# Editing a minibinder against a Bacteroides SiaC family protein

The target was a SiaC family regulatory phosphoprotein domain-containing protein from unclassified Bacteroides.

Target sequence (possibly a single domain): MEILQIPEKNHTPRILLDPGAGIFEFEGISLPEDLFAFYMPVLEWLDAYLAAIRKVENQFSFPAPKVSFKMTYYNSGSVRMLIFILQKLRMIADIQTDTVIDWYYEEEDLHILENGKDLAELTGVTFQFKVLKD

Starting binder sequence: KTLREKLVEIAQEDADFAKKVLDSGNATDKQIEALTFINQLLVFLNEKMEEEKANSSDEEDLAFANRVLDLIEQFFSAYAQIMAAQ

All structures and outcomes described here were computed predictions, not experimental measurements.

## Around target R80 and I83

The first variant was D14->E/F44->D. D14, on binder helix 1, formed a salt bridge with target R80, while F44, on binder helix 2, lay against target I83 and L122. What the pair did, basically, was sharply reduce predicted binding. The binder could no longer be placed on the target with confidence. Putting a charge against hydrophobic side chains was a plausible cause, but the longer acid at position 14 may also have contributed.

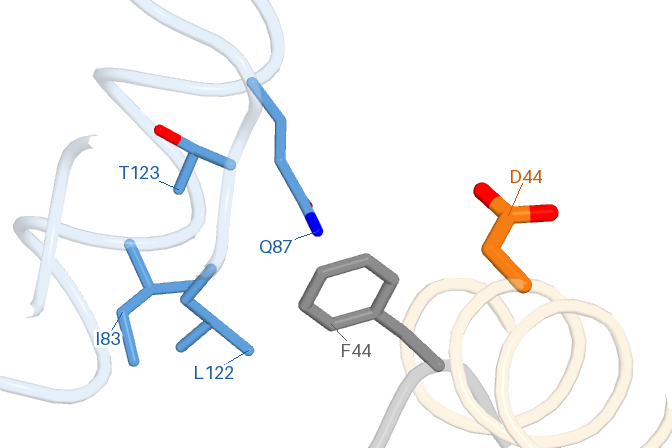
The F44->D edit beside target I83, Q87, L122 and T123, with the old side chain in gray, the new one in orange and target residues in blue. Only one of the repeated predictions is pictured each time, with dashes for its possible hydrogen bonds; the discussion ignores those that don't recur across predictions.

Q81->R changed a residue on binder helix 3 that had no consistent contact with the target. The edit was expected to leave binding about as it was, so the starting design remained the running best. The arginine found no lasting partner either, which probably explained the result. Elsewhere, binder E13 lost its salt bridge to target R80.

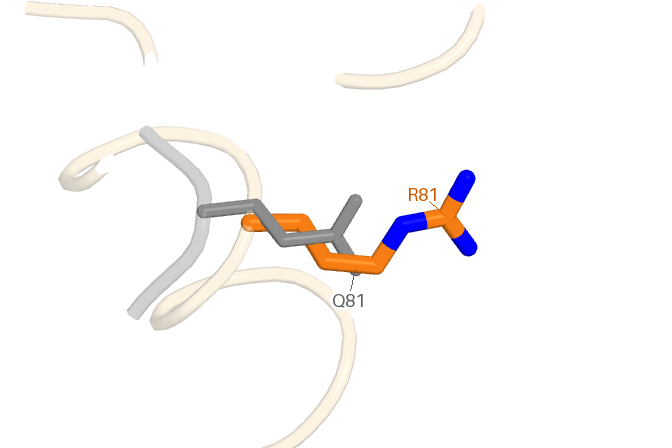
The Q81->R edit, with no target residue near enough to draw.

L41->Y replaced a helix 2 leucine that rested on target R80, I83 and F84. Set against the running best, this variant was predicted to be an equivalent binder, and it was not kept. The tyrosine still touched target R80 and I83 but not F84. Binder E13 again lost its salt bridge, and binder L45 lost contact with target L122. The site appeared to accommodate a larger, mostly hydrophobic side chain without benefiting from it.

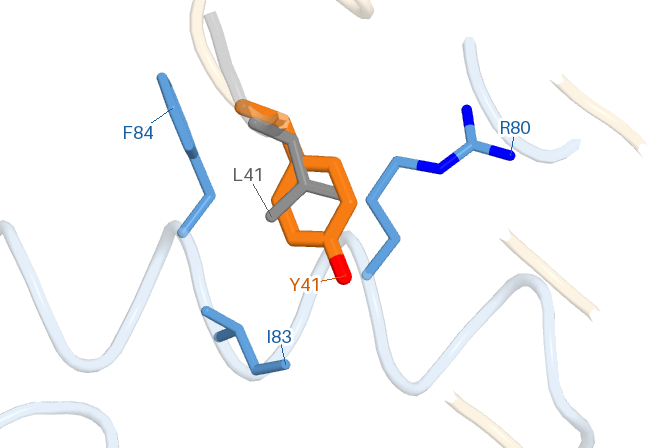
The L41->Y edit with target R80, I83 and F84.

## The patches at target F36 and S76

A34->Q lengthened a helix 2 alanine that touched target F36. Predicted binding strength was higher than for the running best, and the edit was carried forward. The glutamine met the same ring, while binder E13 lost its bridge to target R80. With no new partner to explain the gain, one possibility was that a longer side chain covered the ring more fully.

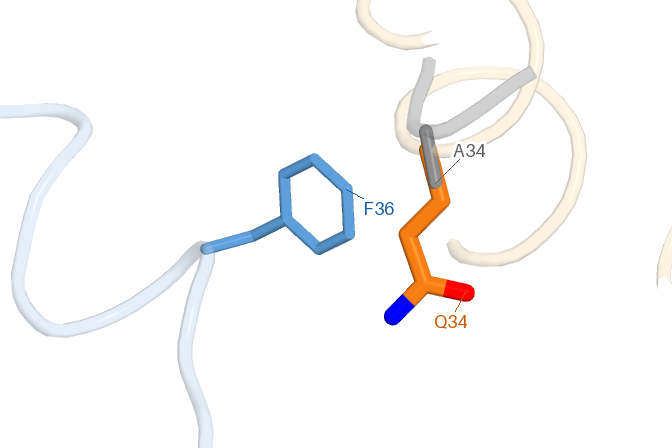
The A34->Q edit next to target F36.

K6->H replaced a helix 1 lysine that leaned on target V79. It gave a large boost to predicted binding, and the variant became the running best. The histidine stayed against target V79 and also nestled against S76, forming a hydrogen bond with it. Binder K1 gained a backbone hydrogen bond to target N115 as well. A compact ring with polar nitrogens probably suited this spot, where a hydroxyl sat beside a hydrophobic side chain.

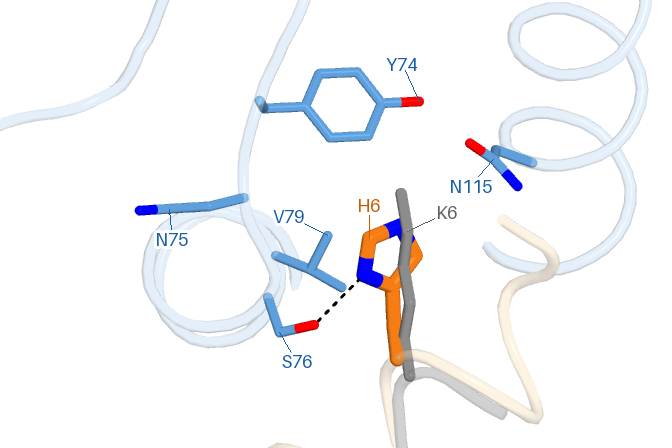
The K6->H edit among target Y74, N75, S76, V79 and N115.

## Along binder helices 1 and 2

In L7->E/F44->Y, the original binder L7 only grazed target I83, while binder F44 now lay against target I83, Q87 and L122. The pair was expected to weaken binding greatly and was dropped. The glutamate just brushed target L122. The tyrosine kept target Q87 and L122 and made a hydrogen bond to the L122 backbone, but lost I83. That loss may have mattered, or a charge in place of leucine may have disturbed the binder's own packing. Either way, a new hydrogen bond did not guarantee a better design.

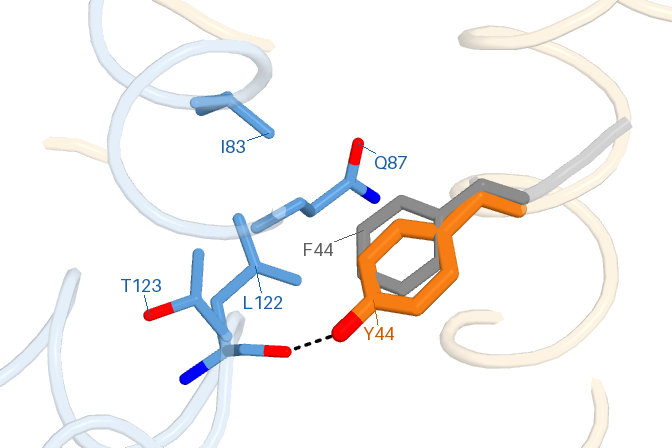
The F44->Y edit with target I83, Q87, L122 and T123.

E9->D/F37->L shrank two side chains. Binder E9 had a hydrogen bond to target S76, and binder F37 spread across target F36, M40, L43, M81 and F84. Set against the running best, the variant was a stronger predicted binder, and both edits were kept. The aspartate preserved the hydrogen bond and also pressed against target S76, whereas the leucine touched only target F36 and F84. The shorter acid may have been easier to hold in place, or the leucine may have fitted with less strain. Neither edit was tried alone, so neither could take the credit.

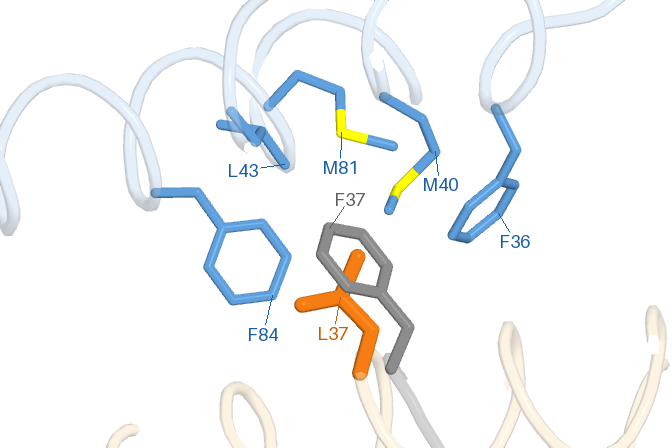
The F37->L edit with target F36, M40, L43, M81 and F84.

## The binder's N-terminus and helix 1

K1->A trimmed the binder's first residue, which made a backbone hydrogen bond to target N115. Modelled binding strength seemed level with the running best, which stayed unchanged. The bond survived with alanine, and binder L3 gained contact with target L122. The lysine side chain was probably dispensable because alanine offers the same backbone.

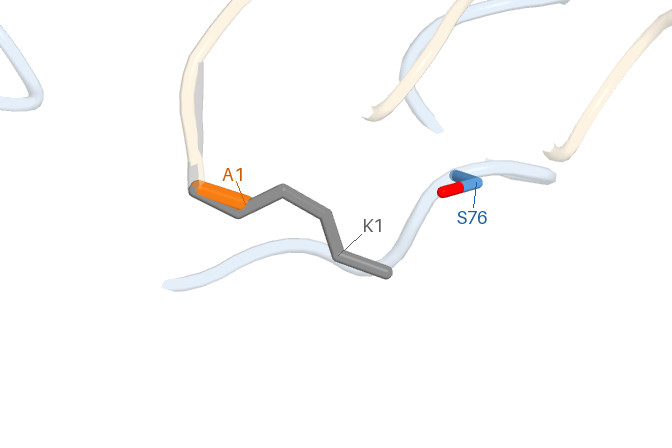
The K1->A edit, shown with target S76.

L3->Q altered a helix 1 leucine seated against target D118 and L119. Its effect was to reduce predicted binding, so the leucine stayed. The glutamine touched the same residues, and binder E13 regained its salt bridge to target R80. Since the partners at position 3 were unchanged, the likely cause was chemical: a polar amide is a poorer match than leucine for target L119.

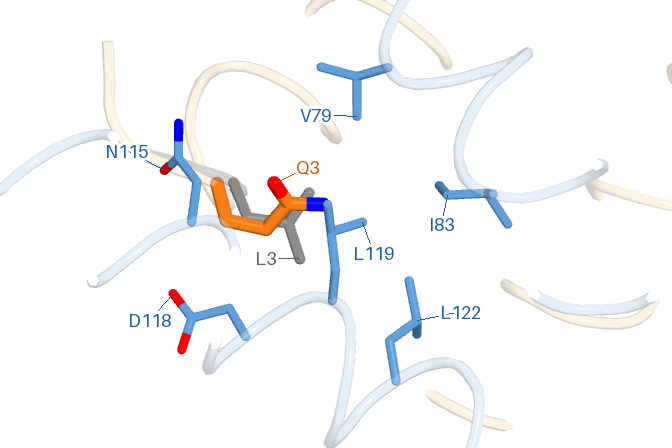
The L3->Q edit with target V79, I83, N115, D118, L119 and L122.

L3->K put a positive charge in place of that same leucine, beside target D118 and L119. It was expected to weaken binding severely and was discarded. The lysine lay along target D118 without forming a salt bridge and lost L119, although the bridge from binder E13 to target R80 returned. Together, the two variants suggested that position 3 mattered for its hydrophobic contact, which a nearby opposite charge could not replace.

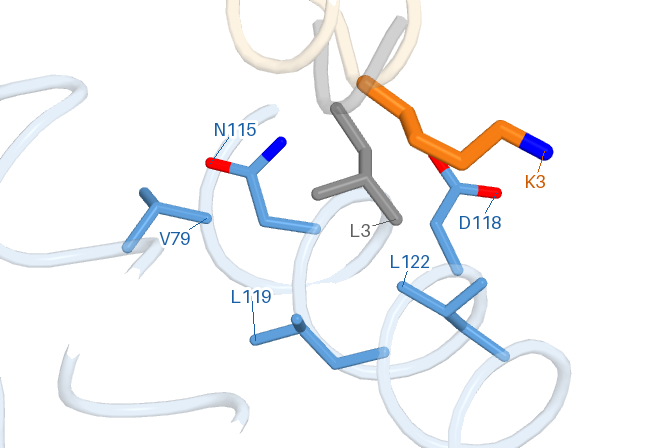
The L3->K edit with target V79, N115, D118, L119 and L122.

H6->N/I10->T changed neighbouring turns of helix 1. Binder H6 touched target S76 and V79, with a hydrogen bond to the serine, and binder I10 covered target S76, V79 and R80. Compared with the running best, the variant was a much weaker predicted binder and was not kept. The asparagine reproduced the histidine's contacts. The threonine stayed on target R80 and formed a hydrogen bond to the S76 backbone, but no longer sat snugly against S76 or V79. Binder D9 also lost its close fit to target S76, while binder F44 reached target Q87. Reduced hydrophobic cover at position 10 was a reasonable explanation, though losing the histidine ring could also have hurt.

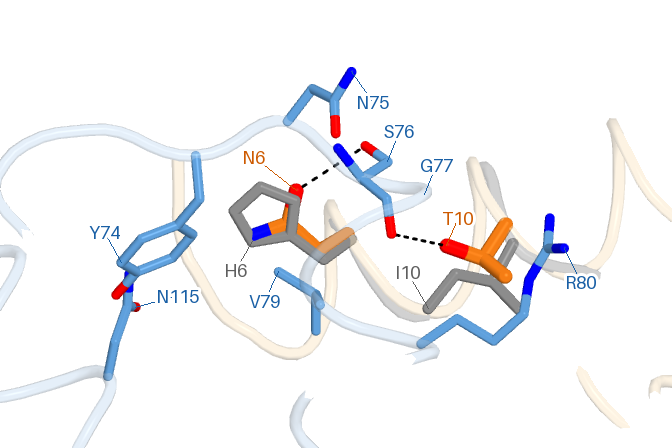
The H6->N/I10->T edits with nearby target residues, including S76, V79 and R80.

## Helix 2 against target L122 and F36

F44->A removed a binder ring that, in the running best, rested only on target L122. Computed binding strength was lower, and the phenylalanine was retained. The alanine scarcely reached target Q87, and binder L45 also lost target L122. New contacts from binder L3 to target L122 and from binder E13 to target R80 did not make up the difference. This single edit suggested that position 44 needed hydrophobic bulk, and the earlier paired variants were compatible with a preference for a nonpolar ring.

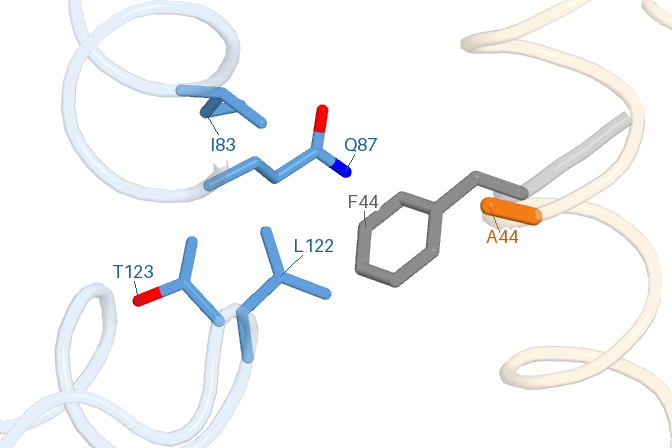
The F44->A edit with target I83, Q87, L122 and T123.

Q34->I revisited the binder glutamine lying on target F36. Basically, it left predicted binding as it was, and the glutamine stayed. The isoleucine met the same ring. Because a nonpolar side chain did about as well, the earlier gain over alanine probably came from size more than from the amide.

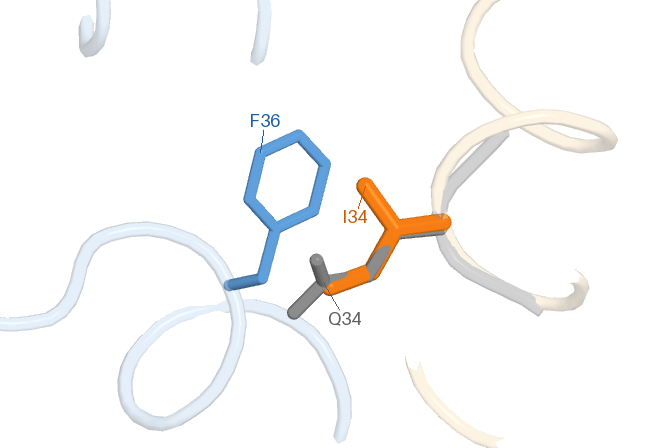
The Q34->I edit next to target F36.

L37->I changed the branching of the binder leucine that touched target F36 and F84. It was expected to make little difference to binding and was not adopted. The isoleucine kept those partners and added target M40, while binder L3 reached target L122. The patch seemed to accept either aliphatic shape, and the extra contacts brought no clear advantage.

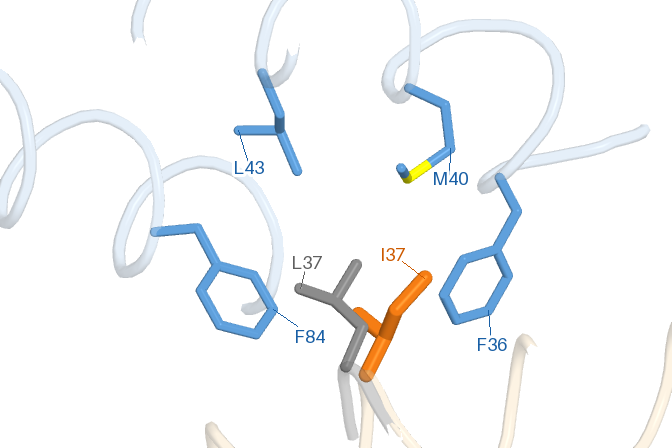
The L37->I edit with target F36, M40, L43 and F84.

## Beside target R80 and L122

E13->W placed a large aromatic ring on helix 1, where the glutamate only skimmed target S76, G77 and R80. Set against the running best, the variant was an equivalent predicted binder and was not kept. The tryptophan made only glancing contact with target R80. Position 13 therefore looked peripheral, which agreed with its salt bridge having disappeared earlier without apparent harm.

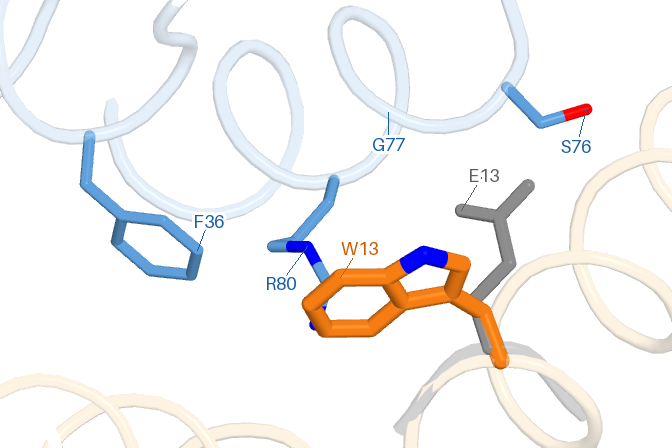
The E13->W edit with target F36, S76, G77 and R80.

K48->Y replaced a helix 2 lysine that lay against target L122. Predicted binding strength seemed level with the running best, so the lysine remained. The tyrosine touched the same leucine, and binder E52 came close to the similarly charged target E121. The ring may simply have done the job of lysine's hydrocarbon stem, or repulsion between the acids may have cancelled a small gain.

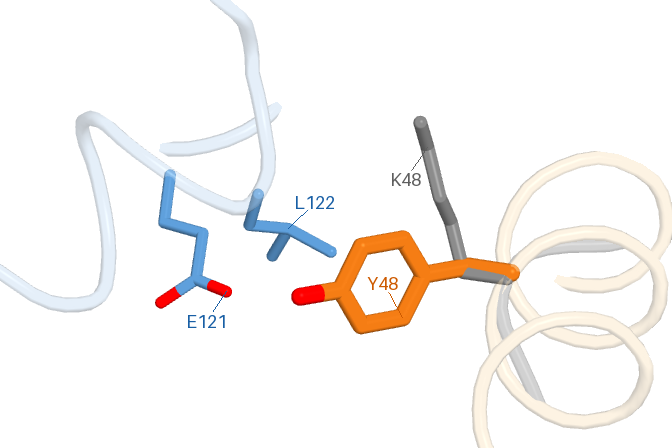
The K48->Y edit with target E121 and L122.

L41->D introduced an acid where the binder leucine rested on target R80, I83 and F84. What it did was reduce predicted binding, and it was dropped. The aspartate formed a salt bridge with target R80 and still touched F84, but lost I83. Binder L45 lost target L122, while binder F44 gained target Q87. Since tyrosine had been tolerated here, the likely requirement was a sizeable hydrophobic surface, and the salt bridge probably did not repay the cost of moving a charge out of water.

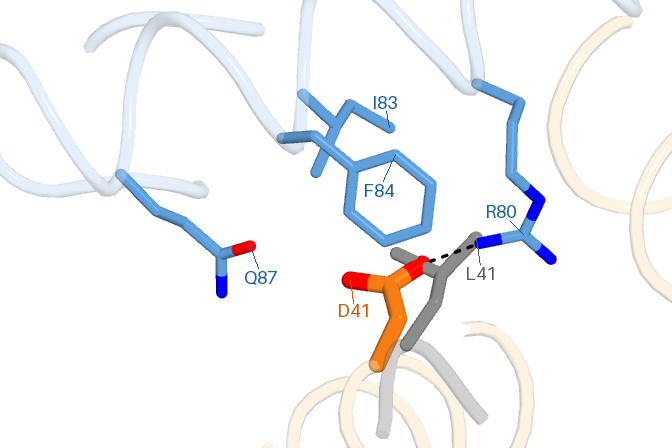
The L41->D edit with target R80, I83, F84 and Q87.

## The whole interface

The best design overall carried K6->H/E9->D/A34->Q/F37->L. It was predicted to bind far better than the starting design, and its interface was modelled with confidence.

Final binder sequence: KTLREHLVDIAQEDADFAKKVLDSGNATDKQIEQLTLINQLLVFLNEKMEEEKANSSDEEDLAFANRVLDLIEQFFSAYAQIMAAQ

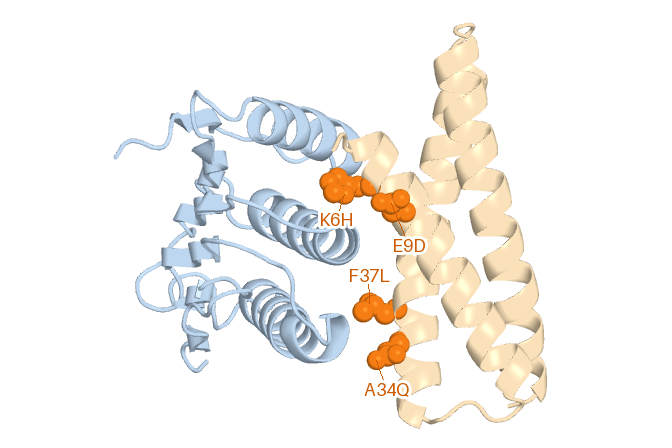
The final complex, with the target in pale blue, the binder in pale orange and the side chains that differ from the start as orange spheres.

On binder helix 1, the predictions favored leucine at position 3 against target D118 and L119, and histidine at 6 against target S76 and V79. That histidine gave the clearest gain from a single edit. The favored design also had aspartate at 9 bonding to target S76, isoleucine at 10 covering target V79, and aspartate at 14 pairing with target R80, although these positions were only tested in paired edits.

On binder helix 2, the predictions favored a mostly hydrophobic face. That meant something larger than alanine at 34 against target F36, leucine or isoleucine at 37 against target F36 and F84, leucine or tyrosine at 41 against target I83, and phenylalanine at 44 against target L122. The edits tried at binder positions 1, 13, 48 and 81 made little difference.

Above all, the predictions argued against shrinking position 44 or making position 3 polar, and against putting a charge at 3 or 41, even with an opposite charge close by. They favored polar contacts that came with the target's hydrophobic surface still covered.